# Shaping a helical minibinder for a DUF5817 protein

The target was a DUF5817 domain-containing protein from unclassified Euryarchaeota, and the sequence used may represent just one of its domains.

Target sequence: MRYGVIVCPRCGMAKGVETRKKTTMCQCGREIKLRRMKLRFQTDSPKELAESVGRANAAIRGGEQLPPEKRPRKKEPYSAIAERSQHAKDPVDRMQLIAQALTDLKGEFTEEDLGKVLQSLGKSSPKDMVAKLQQLNLIYETAEGKFRSV

The site took in helical residues, including Gln100, Thr103, Asp104 and Gln134, and strand residues, including Tyr140, Glu141, Thr142 and Arg148. Loops contributed Asn137, Ser149 and Val150, among others. A 93-residue minibinder met this surface with its third and fourth helices.

Starting binder: NKMKEFLKELEKVLEDPKGRKKDRRKLKRAARRLRREFKDIEKLSKRKKKRYIRQVINILIQLLKGKLSKKLRENTLKNLEKLREEYEKIKNQ

Computed backbone of the complex, before any changes:
């Protein structure tokens, strides 16, 4: 998970953080070491992070206790692949990352599997992406309609 | 040295007259060039070995795009899977 919610030990306000960072600065001025903090609600979505921070702060101001940390619900595997692929800056690298992740997930993937990832990105044309991946030698057909990434 | 033996076998496969003629010569030249450039695969650096394996993988992918006999296709896929596993092992080191 790329993002998480913490509660500042000094001011008590909820704050969103990147889980890869070692430290963060609260708006109250406190430097917080993330290795010492319990990450509440984790997500790969900046929108979900912002919503969760807002909900947590509203609950804090209302005197509610935050719920105990729950392990975040695993996202649908295709949505998780789509979100991870958005970290790639280059379109070819993005396509390769998608193909590699589908291969890791299923061993062999189909045009339909690729379509589920593209639907999560708000895109269409899995057929065109298969053709581009084949042209670039990034995937190969193991059986009719089944592919594996290099 | 399994990779060297595989390249020799690949060259023999590419000489098979049952394959499509127009791509056969390009792939044959590519396989011969790789074999010459990588005389002793075990002495190669990690980076060069990875590049060599990827180039062989690319040749096999190109071969699969053509029409192959059932036996040739199965053999090509088998060797491609072995190389893919080796490539991933080196990449993760």
């Amino acid at each position: 998970m790329r993002y998480g919610v913490i509660v500042c030990p000094r001011c008590g306000m909820a704050k969103g953080v990147e889980t890869r960072k070692k430290t963060t600065m609260c708006q109250c001025g406190r430097e917080i070491k993330l290795r010492r903090m319990k990450l509440r609600f984790q997500t790969d979505s900046p929108k979900e992070l912002a919503e969760s921070v807002g909900r947590a702060n509203a609950a804090i101001r209302g005197g509610e206790q935050l719920p105990p940390e729950k392990r975040p619900r695993k996202k649908e595997p295709y949505s998780a692949i789509a979100e991870r692929s958005q970290h790639a800056k280059d379109p070819v690298d993005r396509m390769q990352l998608i193909a590699q992740a589908l291969t890791d997930l299923k061993g062999e993937f189909t045009e339909e599997d690729l379509g589920k990832v593209l639907q999560s990105l708000g895109k269409s044309s899995p057929k065109d992406m298969v053709a581009k991946l084949q042209q670039l030698n990034l995937i190969y057909e193991t059986a009719e309609g089944k592919f594996r990434s290099v | 040295n399994k990779m060297k033996e595989f390249l020799k076998e690949l060259e023999k496969v590419l000489e098979d007259p049952k394959g499509r003629k127009k791509d056969r010569r390009k792939l044959k030249r590519a396989a011969r060039r790789l074999r010459r450039e990588f005389k002793d695969i075990e002495k190669l650096s990690k980076r060069k070995k990875k590049r060599y394996i990827r180039q062989v993988i690319n040749i096999l992918i190109q071969l699969l795009k053509g029409k192959l006999s059932k036996k040739l296709r199965e053999n090509t896929l088998k060797n491609l899977e072995k190389l893919r596993e080796e490539y991933e092992k080196i990449k993760n080191q």

All structures and binding outcomes here were computed, not measured. Each round made replacements in the best design so far, called the reference, and compared the variant with it.

## Along the fourth helix

The first round made Glu88→Lys, at a binder position that only grazed the target's Val150. Modeling suggested that the binder gained affinity, and the variant became the reference. The lysine made light contact with the target's Asp104, so a positive charge probably suited that acidic neighbor better than a negative one.

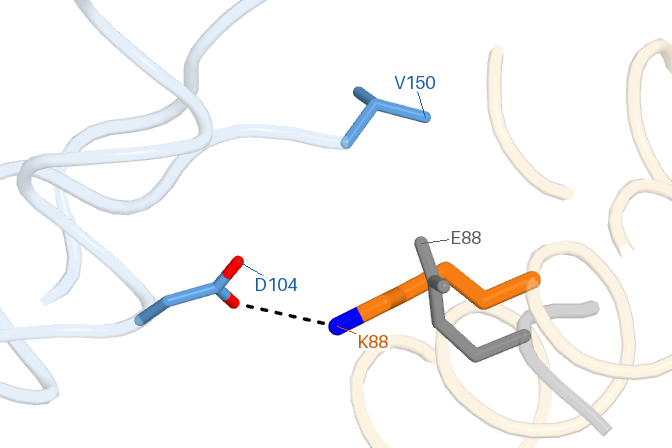
Glu88→Lys beside the target's Asp104 and Val150, with the old side chain in gray, the new one in orange and target residues in blue. Here and below, any dashes link polar atoms that lie close in one sampled model; the discussion ignores those that don't recur across predictions.

Round two combined Leu77→Phe and Leu80→Phe. Both leucines rested against the target's Tyr140, and Leu77 also met Thr142. Carrying the pair, the binder was predicted to be severely impaired, and the reference stayed. The model could not place the variant reliably. The rigid rings may have crowded Tyr140, though neither was tested alone.

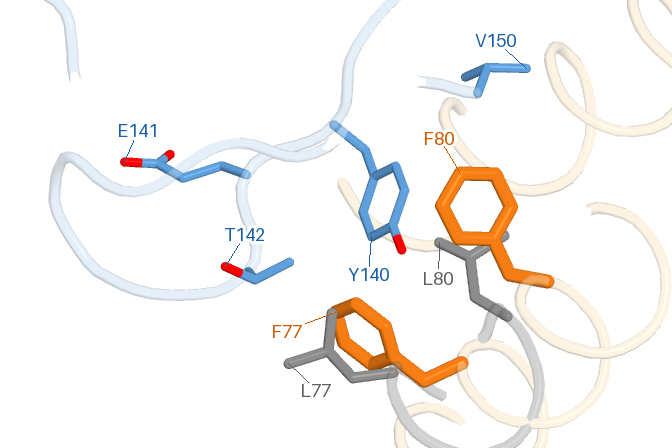
Leu77→Phe and Leu80→Phe near the target's Tyr140, Glu141, Thr142 and Val150.

Next came Lys91→Gln, where the binder's lysine brushed the target's Gln100. The replacement hurt predicted binding and was dropped. The glutamine found no lasting partner, and the binder's Arg84 now sat near the like-charged Arg148 of the target. Losing reach or positive charge at position 91 may have mattered.

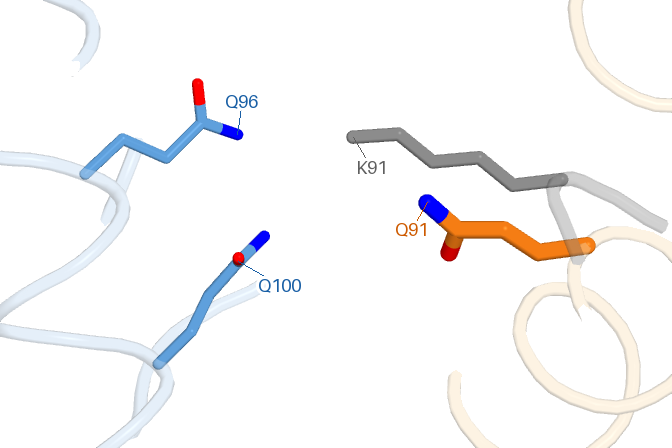
Lys91→Gln with the target's Gln96 and Gln100.

## The third helix at Asn137 and Val150

Round four tried Arg54→Tyr. The binder's arginine hydrogen-bonded to the backbone of the target's Asn137 and lay against Val150. In the model, the variant performed about on par with the reference, which was kept. Tyrosine gave up the hydrogen bond but still covered Val150, suggesting that a large side chain could manage without that bond.

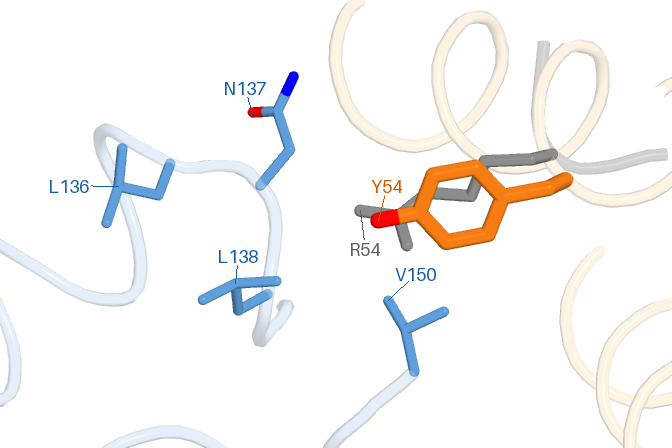
Arg54→Tyr among the target's Leu136, Asn137, Leu138 and Val150.

In round five, Ile61→Arg replaced a binder side chain nestled against the target's Asn137 and Tyr140. Modeling suggested a large loss of affinity, so isoleucine stayed. No dependable arrangement of the complex emerged. A long, charged side chain probably fitted poorly where a compact hydrophobic one had been.

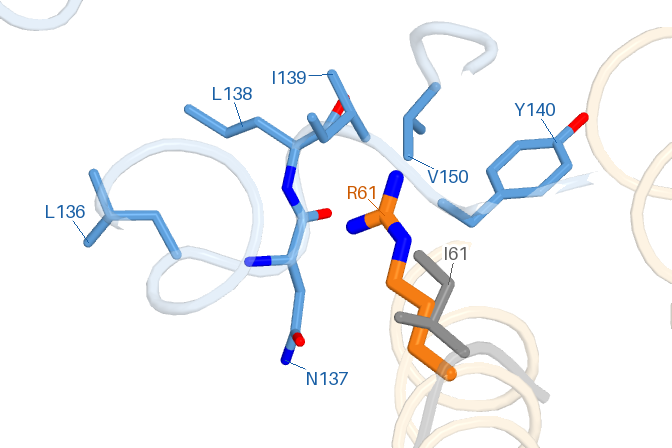
Ile61→Arg near the target's Asn137, Tyr140 and Val150, with the variant laid onto the earlier design's pose.

Ile61→Ala then probed the same contact with Asn137 and Tyr140. This binder was also predicted to be greatly impaired and was set aside, again with an uncertain placement. Alanine is nonpolar but small, so the two results together suggested that the position needed both hydrophobic character and enough bulk.

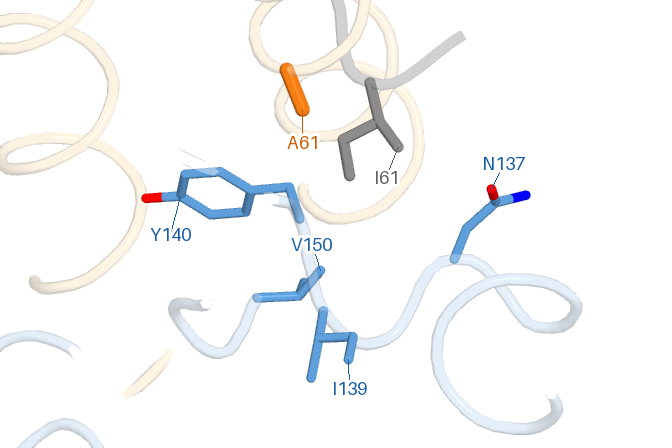
Ile61→Ala with the target's Asn137, Ile139, Tyr140 and Val150.

## Around Tyr140 and Arg148

Round seven paired Leu64→Gly with Glu81→Gly. The binder's Leu64 leaned on the target's Tyr140, while Glu81 hydrogen-bonded to that tyrosine and formed a salt bridge with Arg148. The pair badly hurt predicted binding and was discarded. The model settled on no clear binding position. Glycine removes side-chain contacts and tends to destabilize helices, and either effect, at either position, could have contributed.

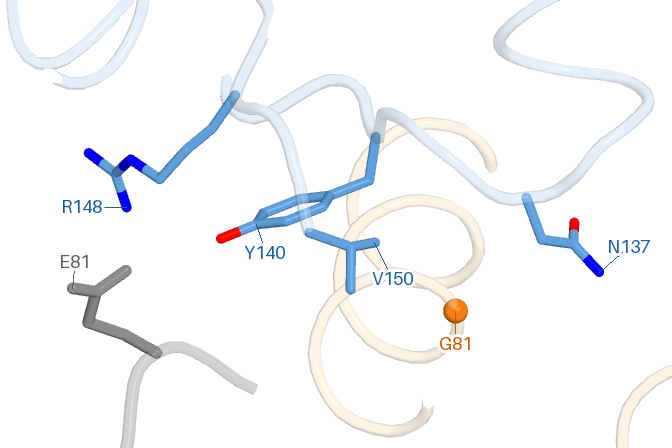
Glu81→Gly near the target's Tyr140 and Arg148, with the variant laid onto the earlier design's pose.

## The edges of the site

Round eight made Lys91→Arg, returning to the binder lysine that skimmed the target's Gln100. The variant's computed performance roughly matched the reference, and lysine was retained. Arginine made faint contact with Gln100 and Val150. Given the earlier glutamine result, this position seemed to prefer a long, positive side chain.

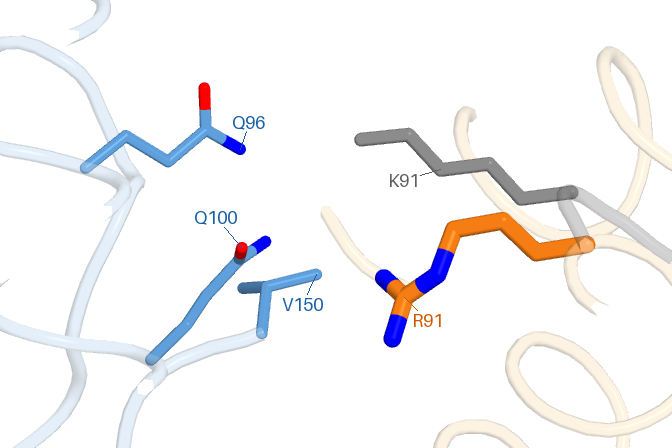
Lys91→Arg with the target's Gln96, Gln100 and Val150.

Round nine brought together Lys65→Phe and Glu81→Asp. The binder's Lys65 hydrogen-bonded to the target's Asn137 and the backbone of Gln134, while Glu81 engaged Tyr140 and Arg148. Modeling suggested that affinity fell sharply, and neither replacement was kept. The complex could not be modeled with confidence. Phenylalanine cannot donate lysine's hydrogen bonds, and aspartate has less reach than glutamate, but their effects could not be separated.

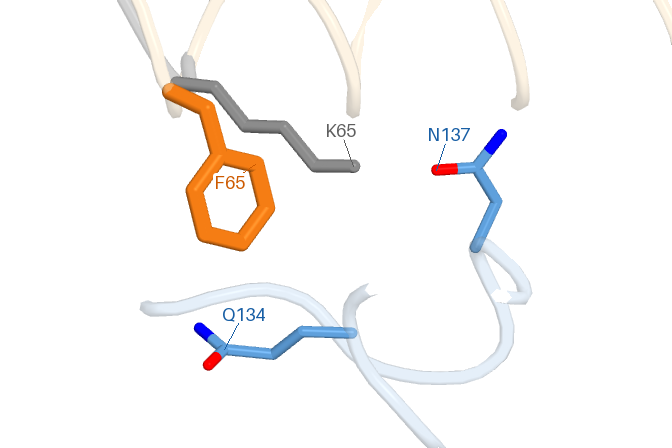
Lys65→Phe beside the target's Gln134 and Asn137, with the variant laid onto the earlier design's pose.

## Facing Val150

Arg54→Asn followed, at the binder residue touching the target's Val150 and the Asn137 backbone. The resulting binder was impaired in predicted binding, leaving the reference in place. Asparagine held no consistent contact. Elsewhere, the binder's Glu81 lost its hydrogen bond to Tyr140, and Arg84 approached the target's Arg148. Since tyrosine had been tolerated, asparagine may simply have been too short.

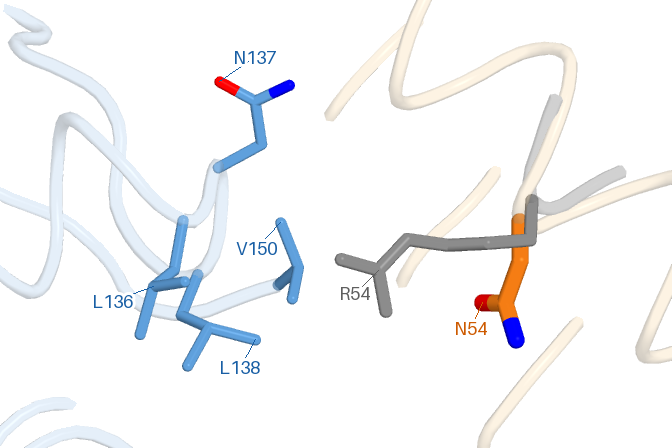
Arg54→Asn among the target's Leu136, Asn137, Leu138 and Val150.

Round eleven made Ile57→Val, trimming a binder residue that pressed on the target's Val150. This helped predicted binding, and the variant became the reference. Valine kept the contact, while the binder's Arg84 left Tyr140 to lie against Thr103 and form a salt bridge with Asp104.

The smaller side chain may have let the helices settle into that arrangement. The predicted gain came even though Arg54 lost its packing on Val150, Glu81 lost its bond to Tyr140, and Arg84 neared Arg148. Those features alone therefore seemed insufficient to explain the earlier losses.

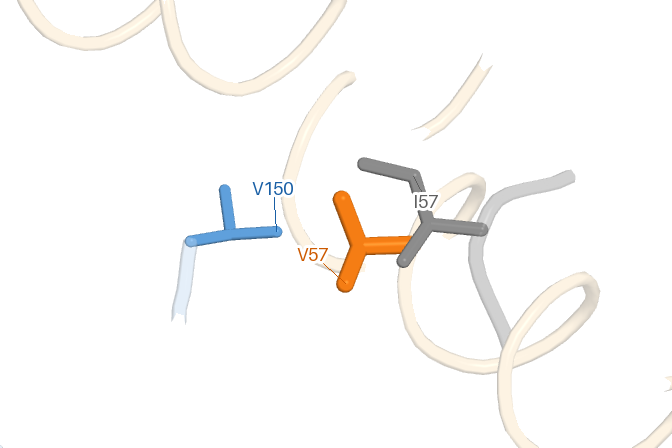
Ile57→Val against the target's Val150.

## The Asn137 loop and positions beyond the interface

Round twelve combined Gln62→Leu and Lys65→Tyr. The binder's Gln62 now only grazed the target's Asn137, while Lys65 still hydrogen-bonded to Asn137 and the Gln134 backbone. The variant performed far worse than the reference in the model and was dropped, with no trustworthy placement. An aromatic ring at position 65 may suit this polar patch poorly, although both such variants carried a second replacement.

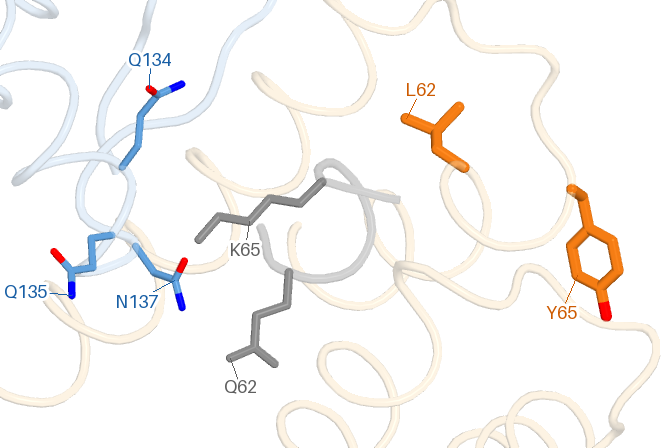
Gln62→Leu and Lys65→Tyr near the target's Gln134, Gln135 and Asn137, with the variant laid onto the earlier design's pose.

Gly19→Leu came next, in a binder loop with no persistent target contact. Modeling suggested a steep loss of affinity, and the reference stood. Leucine made no persistent contact either, yet the binder sat differently on the target. Glycine permits unusual backbone angles, so the loop may have changed shape, but contacts at this position offered no explanation.

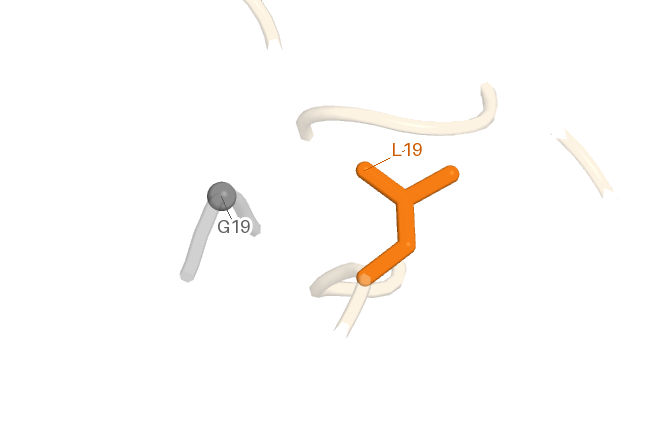
Gly19→Leu, with the old binder laid onto the new pose and no target residue close enough to draw.

Round fourteen joined Asn58→Phe with Tyr87→Met. The binder's Asn58 hydrogen-bonded to the target's Asn137, and Tyr87 lightly touched Gln100 and Val150. With both replacements, predicted binding was heavily impaired, and they were not adopted. The model gave no reliable complex. Trading a hydrogen-bonding amide for a bulky ring was one plausible cause, but the methionine could also have been responsible.

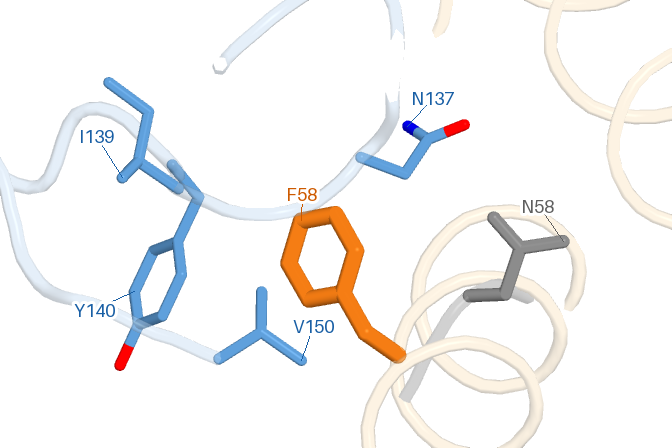
Asn58→Phe with the target's Asn137, Ile139, Tyr140 and Val150.

Round fifteen tried Gly19→Leu together with Lys89→Arg, in the binder's fourth helix. Neither original residue had a stable target contact. The combination helped predicted binding, and both replacements entered the reference. The new residues also lacked stable contacts, so the interface did not explain the result. Adding Arg89 reversed the outcome of Leu19 alone, but it was never tested by itself.

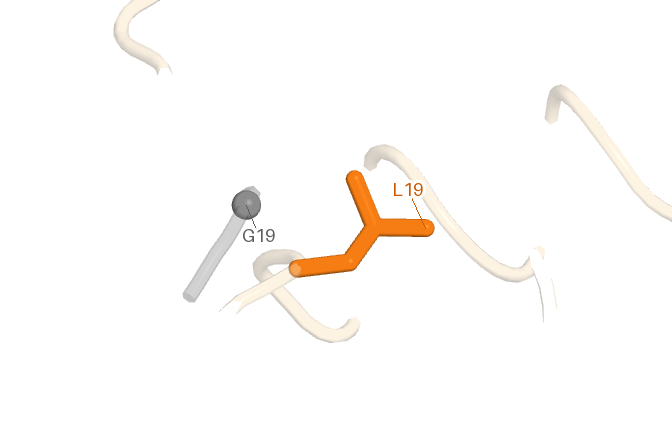
Gly19→Leu, shown with the old binder laid onto the new pose, with no target residue near enough to appear.

## Back at Tyr140

Round sixteen made Leu80→Ile, at a binder residue resting on the target's Tyr140. The variant's modeled performance was far below the reference, so leucine stayed. Isoleucine still met Tyr140, but the binder's Arg73 lost a hydrogen bond to the Thr142 backbone, and Arg84 came away from Thr103. Isoleucine branches closer to the backbone and may have shifted the helix. With the earlier phenylalanine pair, this hinted that shape mattered here as well as hydrophobicity.

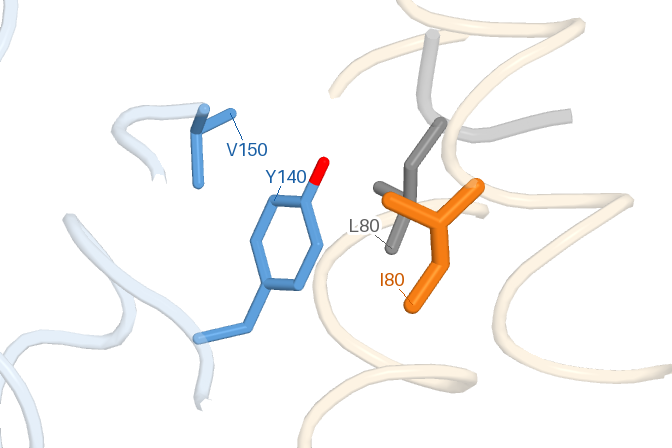
Leu80→Ile beside the target's Tyr140 and Val150.

## The whole interface

The best design came from round fifteen and carried Gly19→Leu, Ile57→Val, Glu88→Lys and Lys89→Arg. It was predicted to bind far better than the starting design, with a confidently modeled interface in which the binder's Lys88 formed a salt bridge with the target's Asp104.

Final binder: NKMKEFLKELEKVLEDPKLRKKDRRKLKRAARRLRREFKDIEKLSKRKKKRYIRQVVNILIQLLKGKLSKKLRENTLKNLEKLREEYKRIKNQ

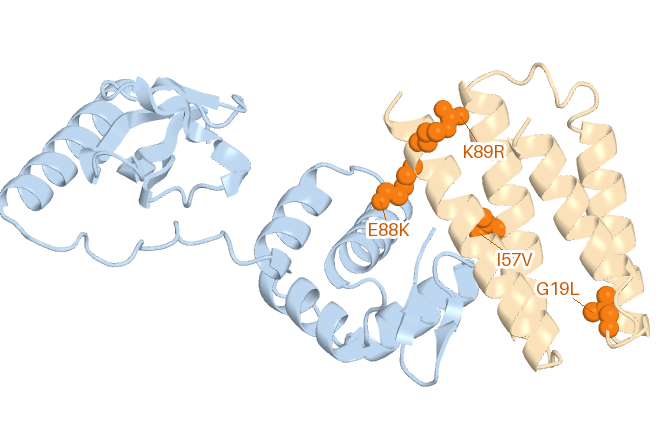
The whole final complex, with the target in pale blue, the binder in pale orange and side chains that differ from the start as orange spheres.

The predictions favored a close-fitting aliphatic cluster around the target's Tyr140, made from the binder's Ile61, Leu64, Leu77 and Leu80, with the smaller Val57 against Val150. The evidence was most direct at positions 57, 61 and 80, each of which was changed alone.

Around that core, the favored design matched polar groups. The binder's Gln62 and Lys65 hydrogen-bonded to the target's Asn137, Lys65 also reached the Gln134 backbone, and Arg73 held the backbone of Glu141 and Thr142. Glu81 paired with the target's Arg148, while Arg84 and Lys88 paired with Asp104. Binder position 54 appeared to prefer a large side chain, and position 91 a long, positive one.

The predictions argued against arginine or alanine at binder position 61, isoleucine at 80, asparagine at 54, glutamine at 91 and Leu19 without Arg89. Less directly, the paired replacements cautioned against glycine in the contacting helices and new aromatic rings beside the target's Tyr140 or Asn137.